# Nanobody design against a DUF503 protein

The target is a DUF503 domain-containing protein from Eubacteriales.

Target sequence: MCTVGFITIHIPYAQSLKEKRRVVKSVIARTIGKFSVSCIEADYCDLWQKAMIGIGYVSSDQGQADKIENRIRAFYEEFGEFEILDMSFEKFTV

Starting nanobody, numbered sequentially along the chain: QVQLQESGGGLVQAGGSLRLSCAASGSIDSDALMGWYRQAPGKQREFVAISLTSGTGYAGSVKGRFTISRDNAKNTVYLQMNSLEPEDTAVYYCNVIDDDGEYWGQGTQVTVSA

Modelled complex:
């Protein structure tokens, strides 16, 4: 089973693309350091205060996929340096 | 490589003040992001404050009580903490983000007694 998640964040204090990218780079590094997932900036790369974080992982069943999703949601809700605008996860059987 | 050293932590009574300092050794970009995070026992490390080239950001729980500032000539970031509460008790970590990566200090303990 494969899971793909997208988390859209708002970084109200960023005042340049360089500042936003530094924050996003840190968010991605912390995500990869905490979870066994693929993680990238998936959209809004040209906006100063908005980014979409793309996350992908595999699991043995839906129960495990949901457990990992819940841990990821909690992890992002506990940040503080940004606002969560949206989180969506989809699961696929292959 | 950048090394960060925090100082200024300690024990203080509720309502008191402390000033944390974090000196960076090595070369950092003049527009690096410098900030403070904290971690209480049994909790996840949480954002406190960040200093950008032109702005500052604060966690809602510290806004109005804490002030971040920086001295680029000394590669140092400061956190002035006023009106301290027992809930502010944590290890405070300095953070620097530049083009080469993200760097963390070893932490300084702040303890606020009732």
């Amino acid at each position: 089973m494969c899971t793909v998640g997208f988390i859209t964040i708002h970084i109200p204090y960023a005042q340049s693309l360089k500042e936003k990218r530094r924050v996003v780079k840190s968010v991605i590094a912390r995500t990869i350091g905490k979870f066994s997932v693929s993680c990238i900036e998936a959209d809004y790369c040209d906006l100063w205060q908005k980014a979409m974080i793309g996350i992908g992982y595999v699991s043995s069943d839906q129960g495990q996929a949901d457990k990992i999703e819940n841990r990821i949601r909690a992890f992002y809700e506990e940040f503080g340096e940004f606002e969560i605008l949206d989180m969506s996860f989809e699961k696929f059987t292959v | 490589q950048v090394q960060l050293q925090e100082s200024g932590g300690g024990l203080v009574q509720a309502g008191g003040s402390l000033r944390l300092s974090c000196a960076a050794s090595g070369s950092i970009d003049s527009d690096a992001l410098m900030g403070w995070y904290r971690q209480a026992p049994g909790k996840q490390r949480e954002f406190v404050a960040i200093s950008l080239t032109s702005g500052t950001g604060y966690a809602g729980s510290v806004k109005g009580r804490f002030t971040i500032s920086r001295d680029n000539a000394k590669n140092t970031v400061y956190l002035q903490m006023n009106s301290l509460e027992p809930e502010d008790t944590a290890v405070y970590y300095c953070n620097v983000i530049d083009d080469d990566g993200e760097y963390w200090g070893q932490g300084t303990q702040v303890t606020v007694s009732a």

All structures and outcomes here are computed predictions, with no experimental check.

## Across the three CDRs

For binding to the target, glycine in place of the nanobody's Ile50 (CDR2) is predicted to be harmful. Neither this candidate nor the starting design settles into a reliable pose, so contacts cannot explain the difference. The starting design remains the template, the best design so far and the basis for the next candidate.

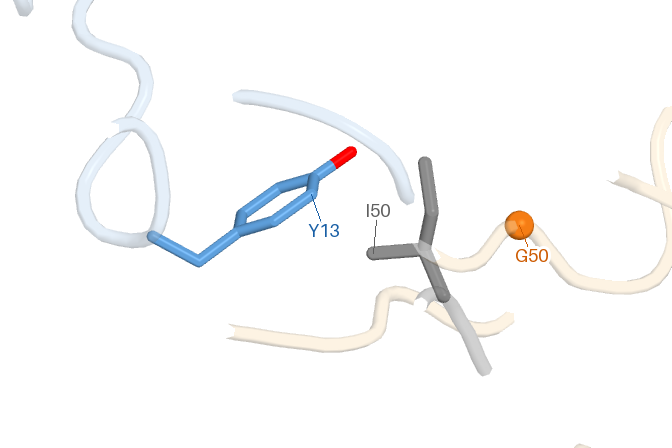
Glycine in place of Ile50 near target Tyr13, with the old side chain gray, the new residue orange and the target blue. Only one of the repeated predictions is pictured each time, with dashes for its possible hydrogen bonds; the text counts only contacts that most of the models share.

With histidine in place of Asp99 in CDR3, predicted binding gets worse. The substitution removes a negative charge, but the placement is still too uncertain to show whether that is the cause.

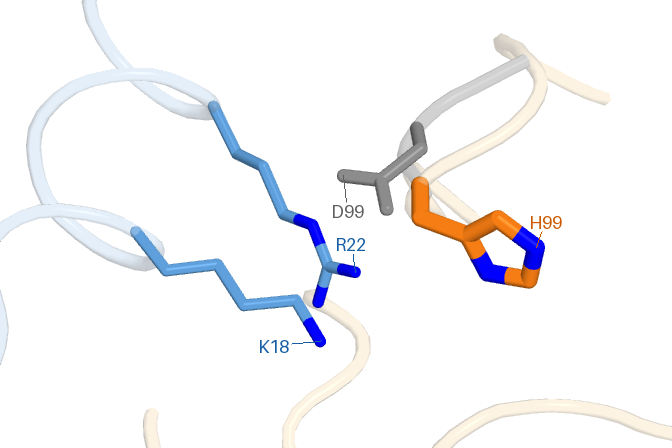
Histidine in place of Asp99, with target Lys18 and Arg22.

The candidate with tryptophan in place of Leu33 in CDR1 is dropped, as it is expected to bind worse. The bulkier side chain leaves the docking just as unresolved.

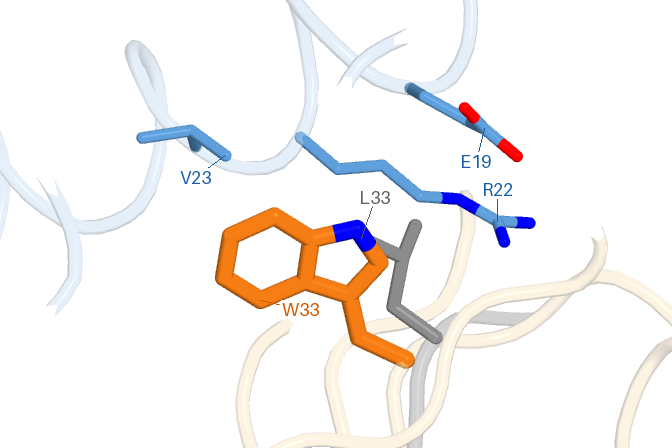
Tryptophan in place of Leu33, with target Glu19, Arg22 and Val23.

## The CDR2 loop

When leucine is put in place of Ser54, contact with the target should strengthen. A defined pose now emerges, in which Leu54 grazes the target's Gln15. Added nonpolar surface may help seat the loop, though so light a touch hardly explains the gain. This candidate becomes the template.

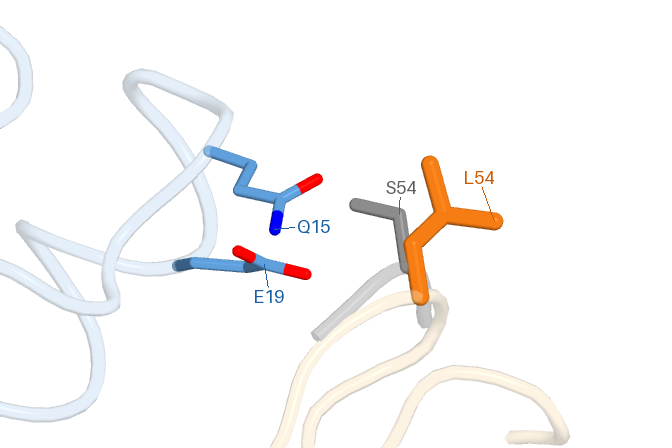
Leucine in place of Ser54, with target Gln15 and Glu19.

Tyrosine in place of Gly55 is predicted to be very harmful to binding. The glycine only brushes target Gln15, and with tyrosine there the pose becomes unreliable. There may be too little room for a ring.

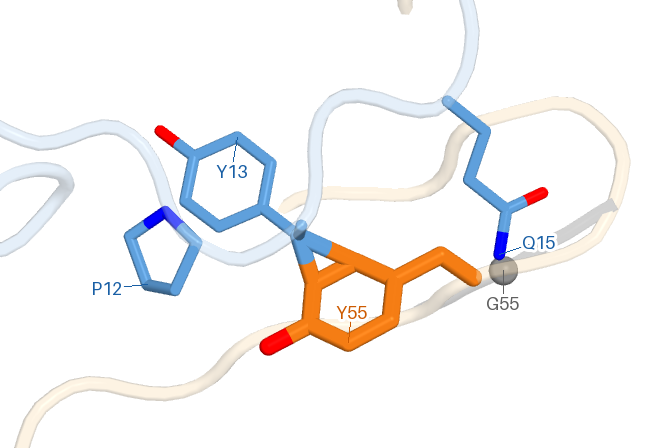
Tyrosine in place of Gly55, with target Pro12, Tyr13 and Gln15.

When it comes to isoleucine in place of Leu52, modelled binding gets much worse. Leu52 rests against the target's Tyr13 and Glu19, while the candidate has no dependable placement. These side chains differ only in branching, which suggests that shape matters here as well as hydrophobicity.

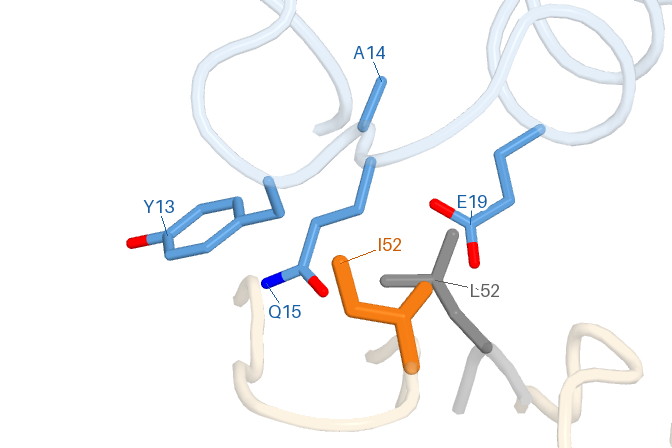
Isoleucine in place of Leu52, with target Tyr13, Ala14, Gln15 and Glu19.

## CDR1 and CDR3

The candidate with arginine in place of Asp29 and leucine in place of Ile97 is predicted to bind worse and is set aside. In the template, Asp29 forms a salt bridge with target Arg22, and Ile97 lies against target Arg22 and Ser26. The candidate lacks a clear pose. Repulsion between the arginines is plausible, but the two substitutions cannot be judged separately.

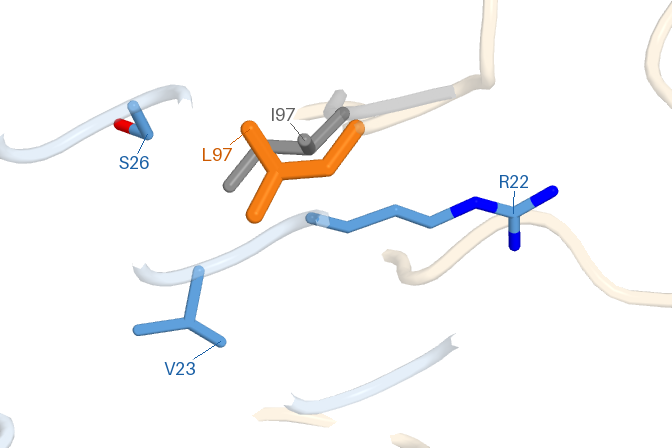
Leucine in place of Ile97, with target Arg22, Val23 and Ser26.

With tryptophan in place of Gly101, contact with the target should weaken sharply. The glycine makes only glancing contact with target Lys25, yet replacing it leaves the docking uncertain. CDR3 may need glycine's backbone freedom, although the contacts do not establish this.

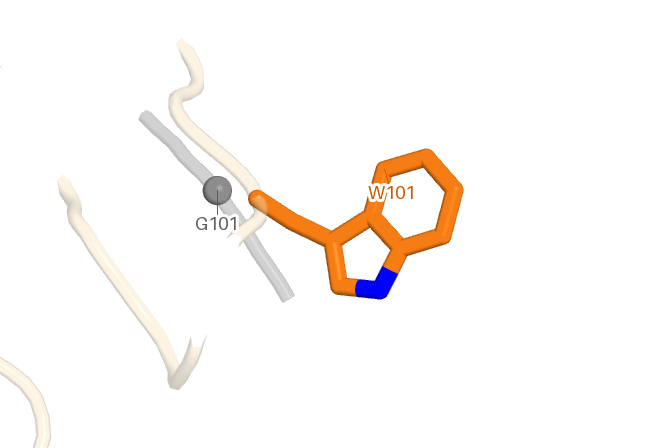
Tryptophan in place of Gly101, laid onto the template's pose, with no target residue close enough to draw.

## CDR2 together with CDR3

For binding, serine in place of Gly55 together with phenylalanine in place of Ile97 is predicted to be beneficial. Where glycine just reached target Gln15, Ser55 hydrogen-bonds to the backbone of target Tyr13 and engages target Glu19 through both side chain and backbone. Phe97 lies along the target helix at Lys25, Ser26 and Ala29, whereas isoleucine met Arg22 and Ser26. A small hydroxyl and a broad ring each seem suited to their surroundings, but neither can take sole credit. Both enter the template.

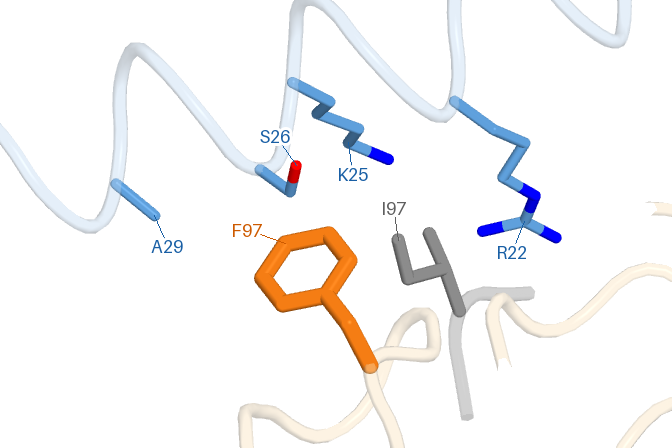
Phenylalanine in place of Ile97, with target Arg22, Lys25, Ser26 and Ala29.

With threonine in place of Ser55, predicted binding gets worse. Threonine keeps the bond to the target's Tyr13 backbone and leans on its Gln15, but only the backbone bond to its Glu19 survives. The nanobody's Asp99 also loses a salt bridge to target Lys25. The extra methyl group may hold the hydroxyl at a poorer angle.

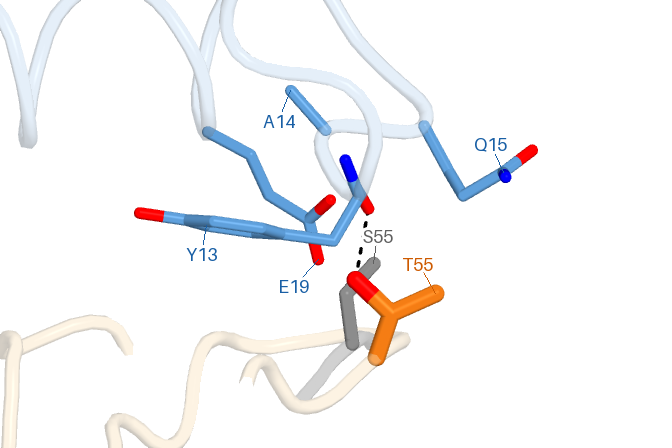
Threonine in place of Ser55, with target Tyr13, Ala14, Gln15 and Glu19.

The candidate with histidine in place of Gly57 is a keeper, expected to bind far better, and becomes the template. Glycine scarcely reaches target Tyr13, while histidine presses against target Tyr13 and Glu81 and hydrogen-bonds to the backbone of target Gly80. A ring that both packs and hydrogen-bonds appears well suited to spanning these two target loops. The nanobody's Ile50, Leu52 and Leu54 also gain packing with target Glu81, Val23 and Gln15, respectively, although Asp99 loses its salt bridge to target Lys25.

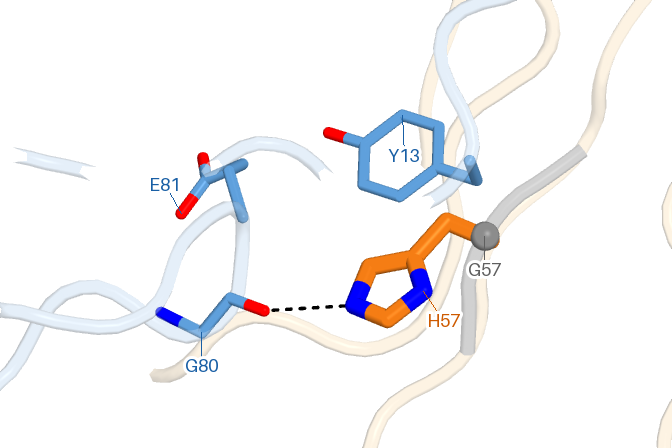
Histidine in place of Gly57, with target Tyr13, Gly80 and Glu81.

When asparagine is put in place of Thr53, contact should weaken greatly. Threonine hardly meets target Glu19, whereas asparagine packs against it and forms a hydrogen bond. However, the nanobody's Leu33 and Leu52 both lose target Val23, and Leu52 also loses target Tyr13. The new polar contact seems to come at the cost of more valuable nonpolar packing.

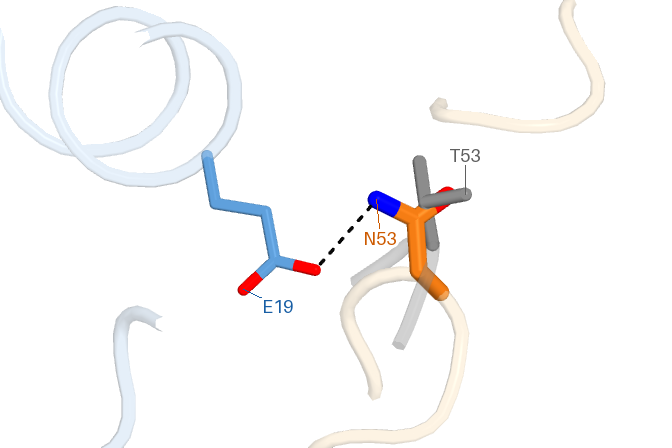
Asparagine in place of Thr53, with target Glu19.

Tyrosine in place of both Leu52 and Asp99 is predicted to be very harmful. In the template, Leu52 nestles among target Tyr13, Glu19, Arg22 and Val23, and Asp99 pairs with target Arg22. The candidate has no trustworthy pose. Crowding at position 52, the lost charge at 99, or both could be responsible.

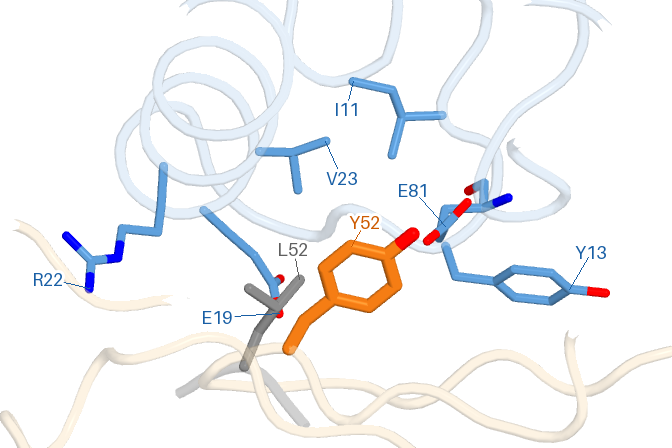
Tyrosine in place of Leu52, with target Ile11, Tyr13, Glu19, Arg22, Val23 and Glu81.

## Along the target's helix and Tyr13 loop

As for proline in place of Leu33, computed binding gets much worse. Leucine covers target Arg22 and Val23, but proline reaches only Arg22. The nanobody's Ile50 also loses target Glu81, and a regained salt bridge from Asp99 to target Lys25 does not compensate. Since tryptophan also fared worse here, the position seems to suit a medium-sized aliphatic side chain.

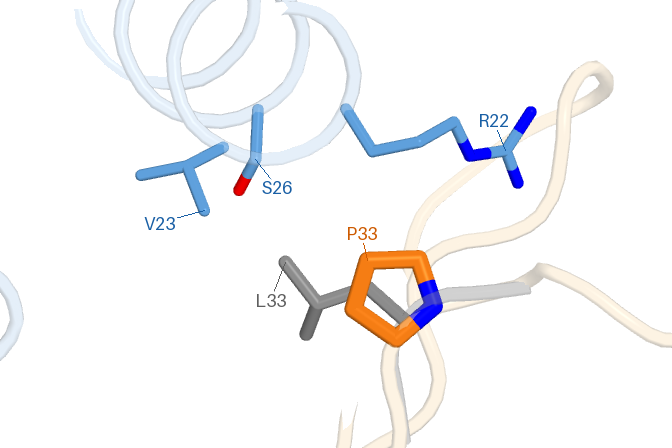
Proline in place of Leu33, with target Arg22, Val23 and Ser26.

The candidate with isoleucine in place of Ser55 is predicted to bind far worse and is dropped. Serine hydrogen-bonds with target Tyr13, Gln15 and Glu19, whereas isoleucine merely rests against them. The nanobody's Leu33 and Leu52 lose target Val23, and Leu52 loses target Tyr13, despite new hydrogen bonds from its Gln44 and Thr53 to target Glu78 and Glu19, respectively. Taken with tyrosine and threonine, this points to a tight, polar site.

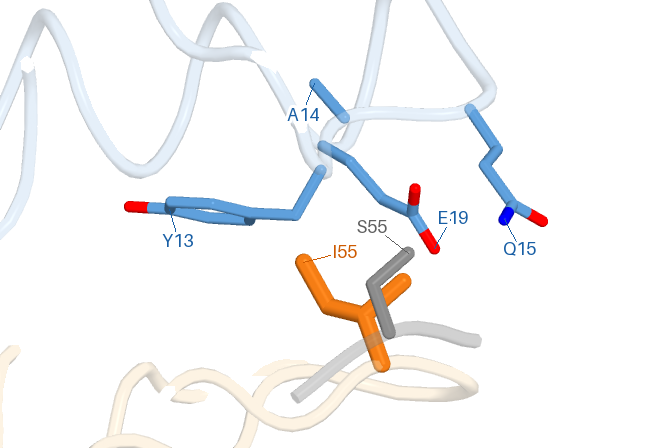
Isoleucine in place of Ser55, with target Tyr13, Ala14, Gln15 and Glu19.

When glutamine goes in place of Asn95 and tyrosine in place of Glu102, contact should weaken markedly. Both original CDR3 residues hold target Arg30, Asn95 by a hydrogen bond and Glu102 by a salt bridge and packing. Gln95 finds no lasting partner, and Tyr102 keeps only the packing. The arginine probably needs polar partners, though the share of each substitution is unknown.

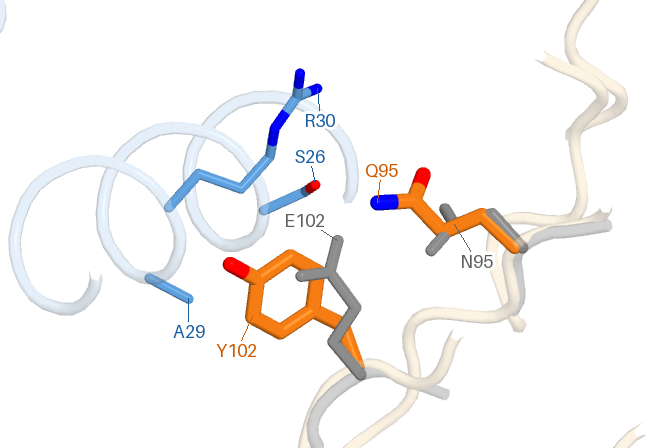
Glutamine in place of Asn95 and tyrosine in place of Glu102, with target Ser26, Ala29 and Arg30.

For binding, glutamate in place of both Asp31 and Phe97 is predicted to be very harmful. Asp31 forms salt bridges with target Lys18 and Arg22, and Glu31 keeps only the one to Lys18. Glu97 gains a salt bridge to target Lys25 but gives up the ring's packing on target Arg22 and Ala29. New backbone hydrogen bonds appear elsewhere, while the nanobody's hold on target Arg30 and Glu81 loosens. Either substitution could be responsible, but extra negative charge is evidently not enough on this basic helix.

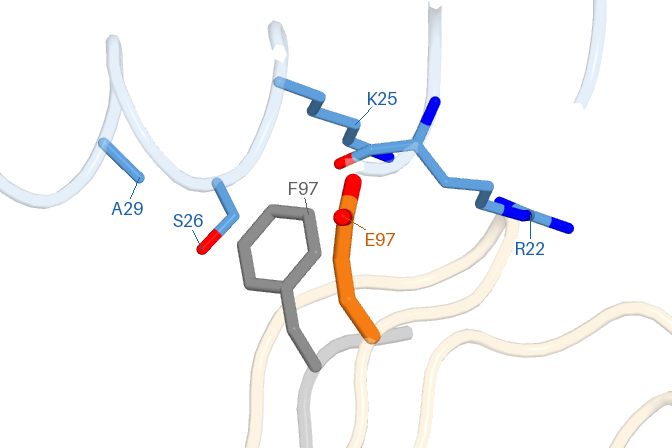
Glutamate in place of Phe97, with target Arg22, Lys25, Ser26 and Ala29.

## The whole complex

The best design carries leucine in place of Ser54, serine in place of Gly55, histidine in place of Gly57 and phenylalanine in place of Ile97. It has a confidently modelled interface and is predicted to bind far better than the starting nanobody.

Final sequence: QVQLQESGGGLVQAGGSLRLSCAASGSIDSDALMGWYRQAPGKQREFVAISLTLSTHYAGSVKGRFTISRDNAKNTVYLQMNSLEPEDTAVYYCNVFDDDGEYWGQGTQVTVSA

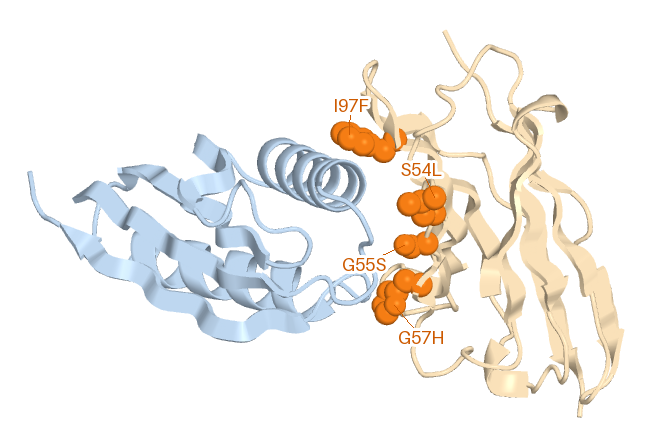
The final complex, with the target pale blue, the nanobody pale orange and the side chains that differ from the start as orange spheres.

## What this target wants

Around the target's Tyr13, Gln15 and Glu19, the predictions favor a closely fitted CDR2, with leucines at 52 and 54 and a small hydroxyl at 55. A hydrogen-bonding ring at 57 links target Tyr13 to Gly80 and Glu81, supported by the nanobody's Ile50 and framework residues Tyr37 and Phe47.

Along the target helix, they favor a mix of packing and well-placed charge. The nanobody's Leu33 and Leu52 cover target Val23, and its Phe97 spans the surface from Arg22 to Ala29. Its aspartates at 29, 31 and 99 surround target Arg22, while Tyr37, Asn95 and Glu102 give target Arg30 polar partners.

The predictions argue against anything larger than serine at 55, reshaping Leu33 or Leu52, stripping the side chain from 50, and adding bulk at 101. They also disfavor removing the acidic partners of the target's arginines, or gaining a polar contact at the expense of packing on its Tyr13 and Val23.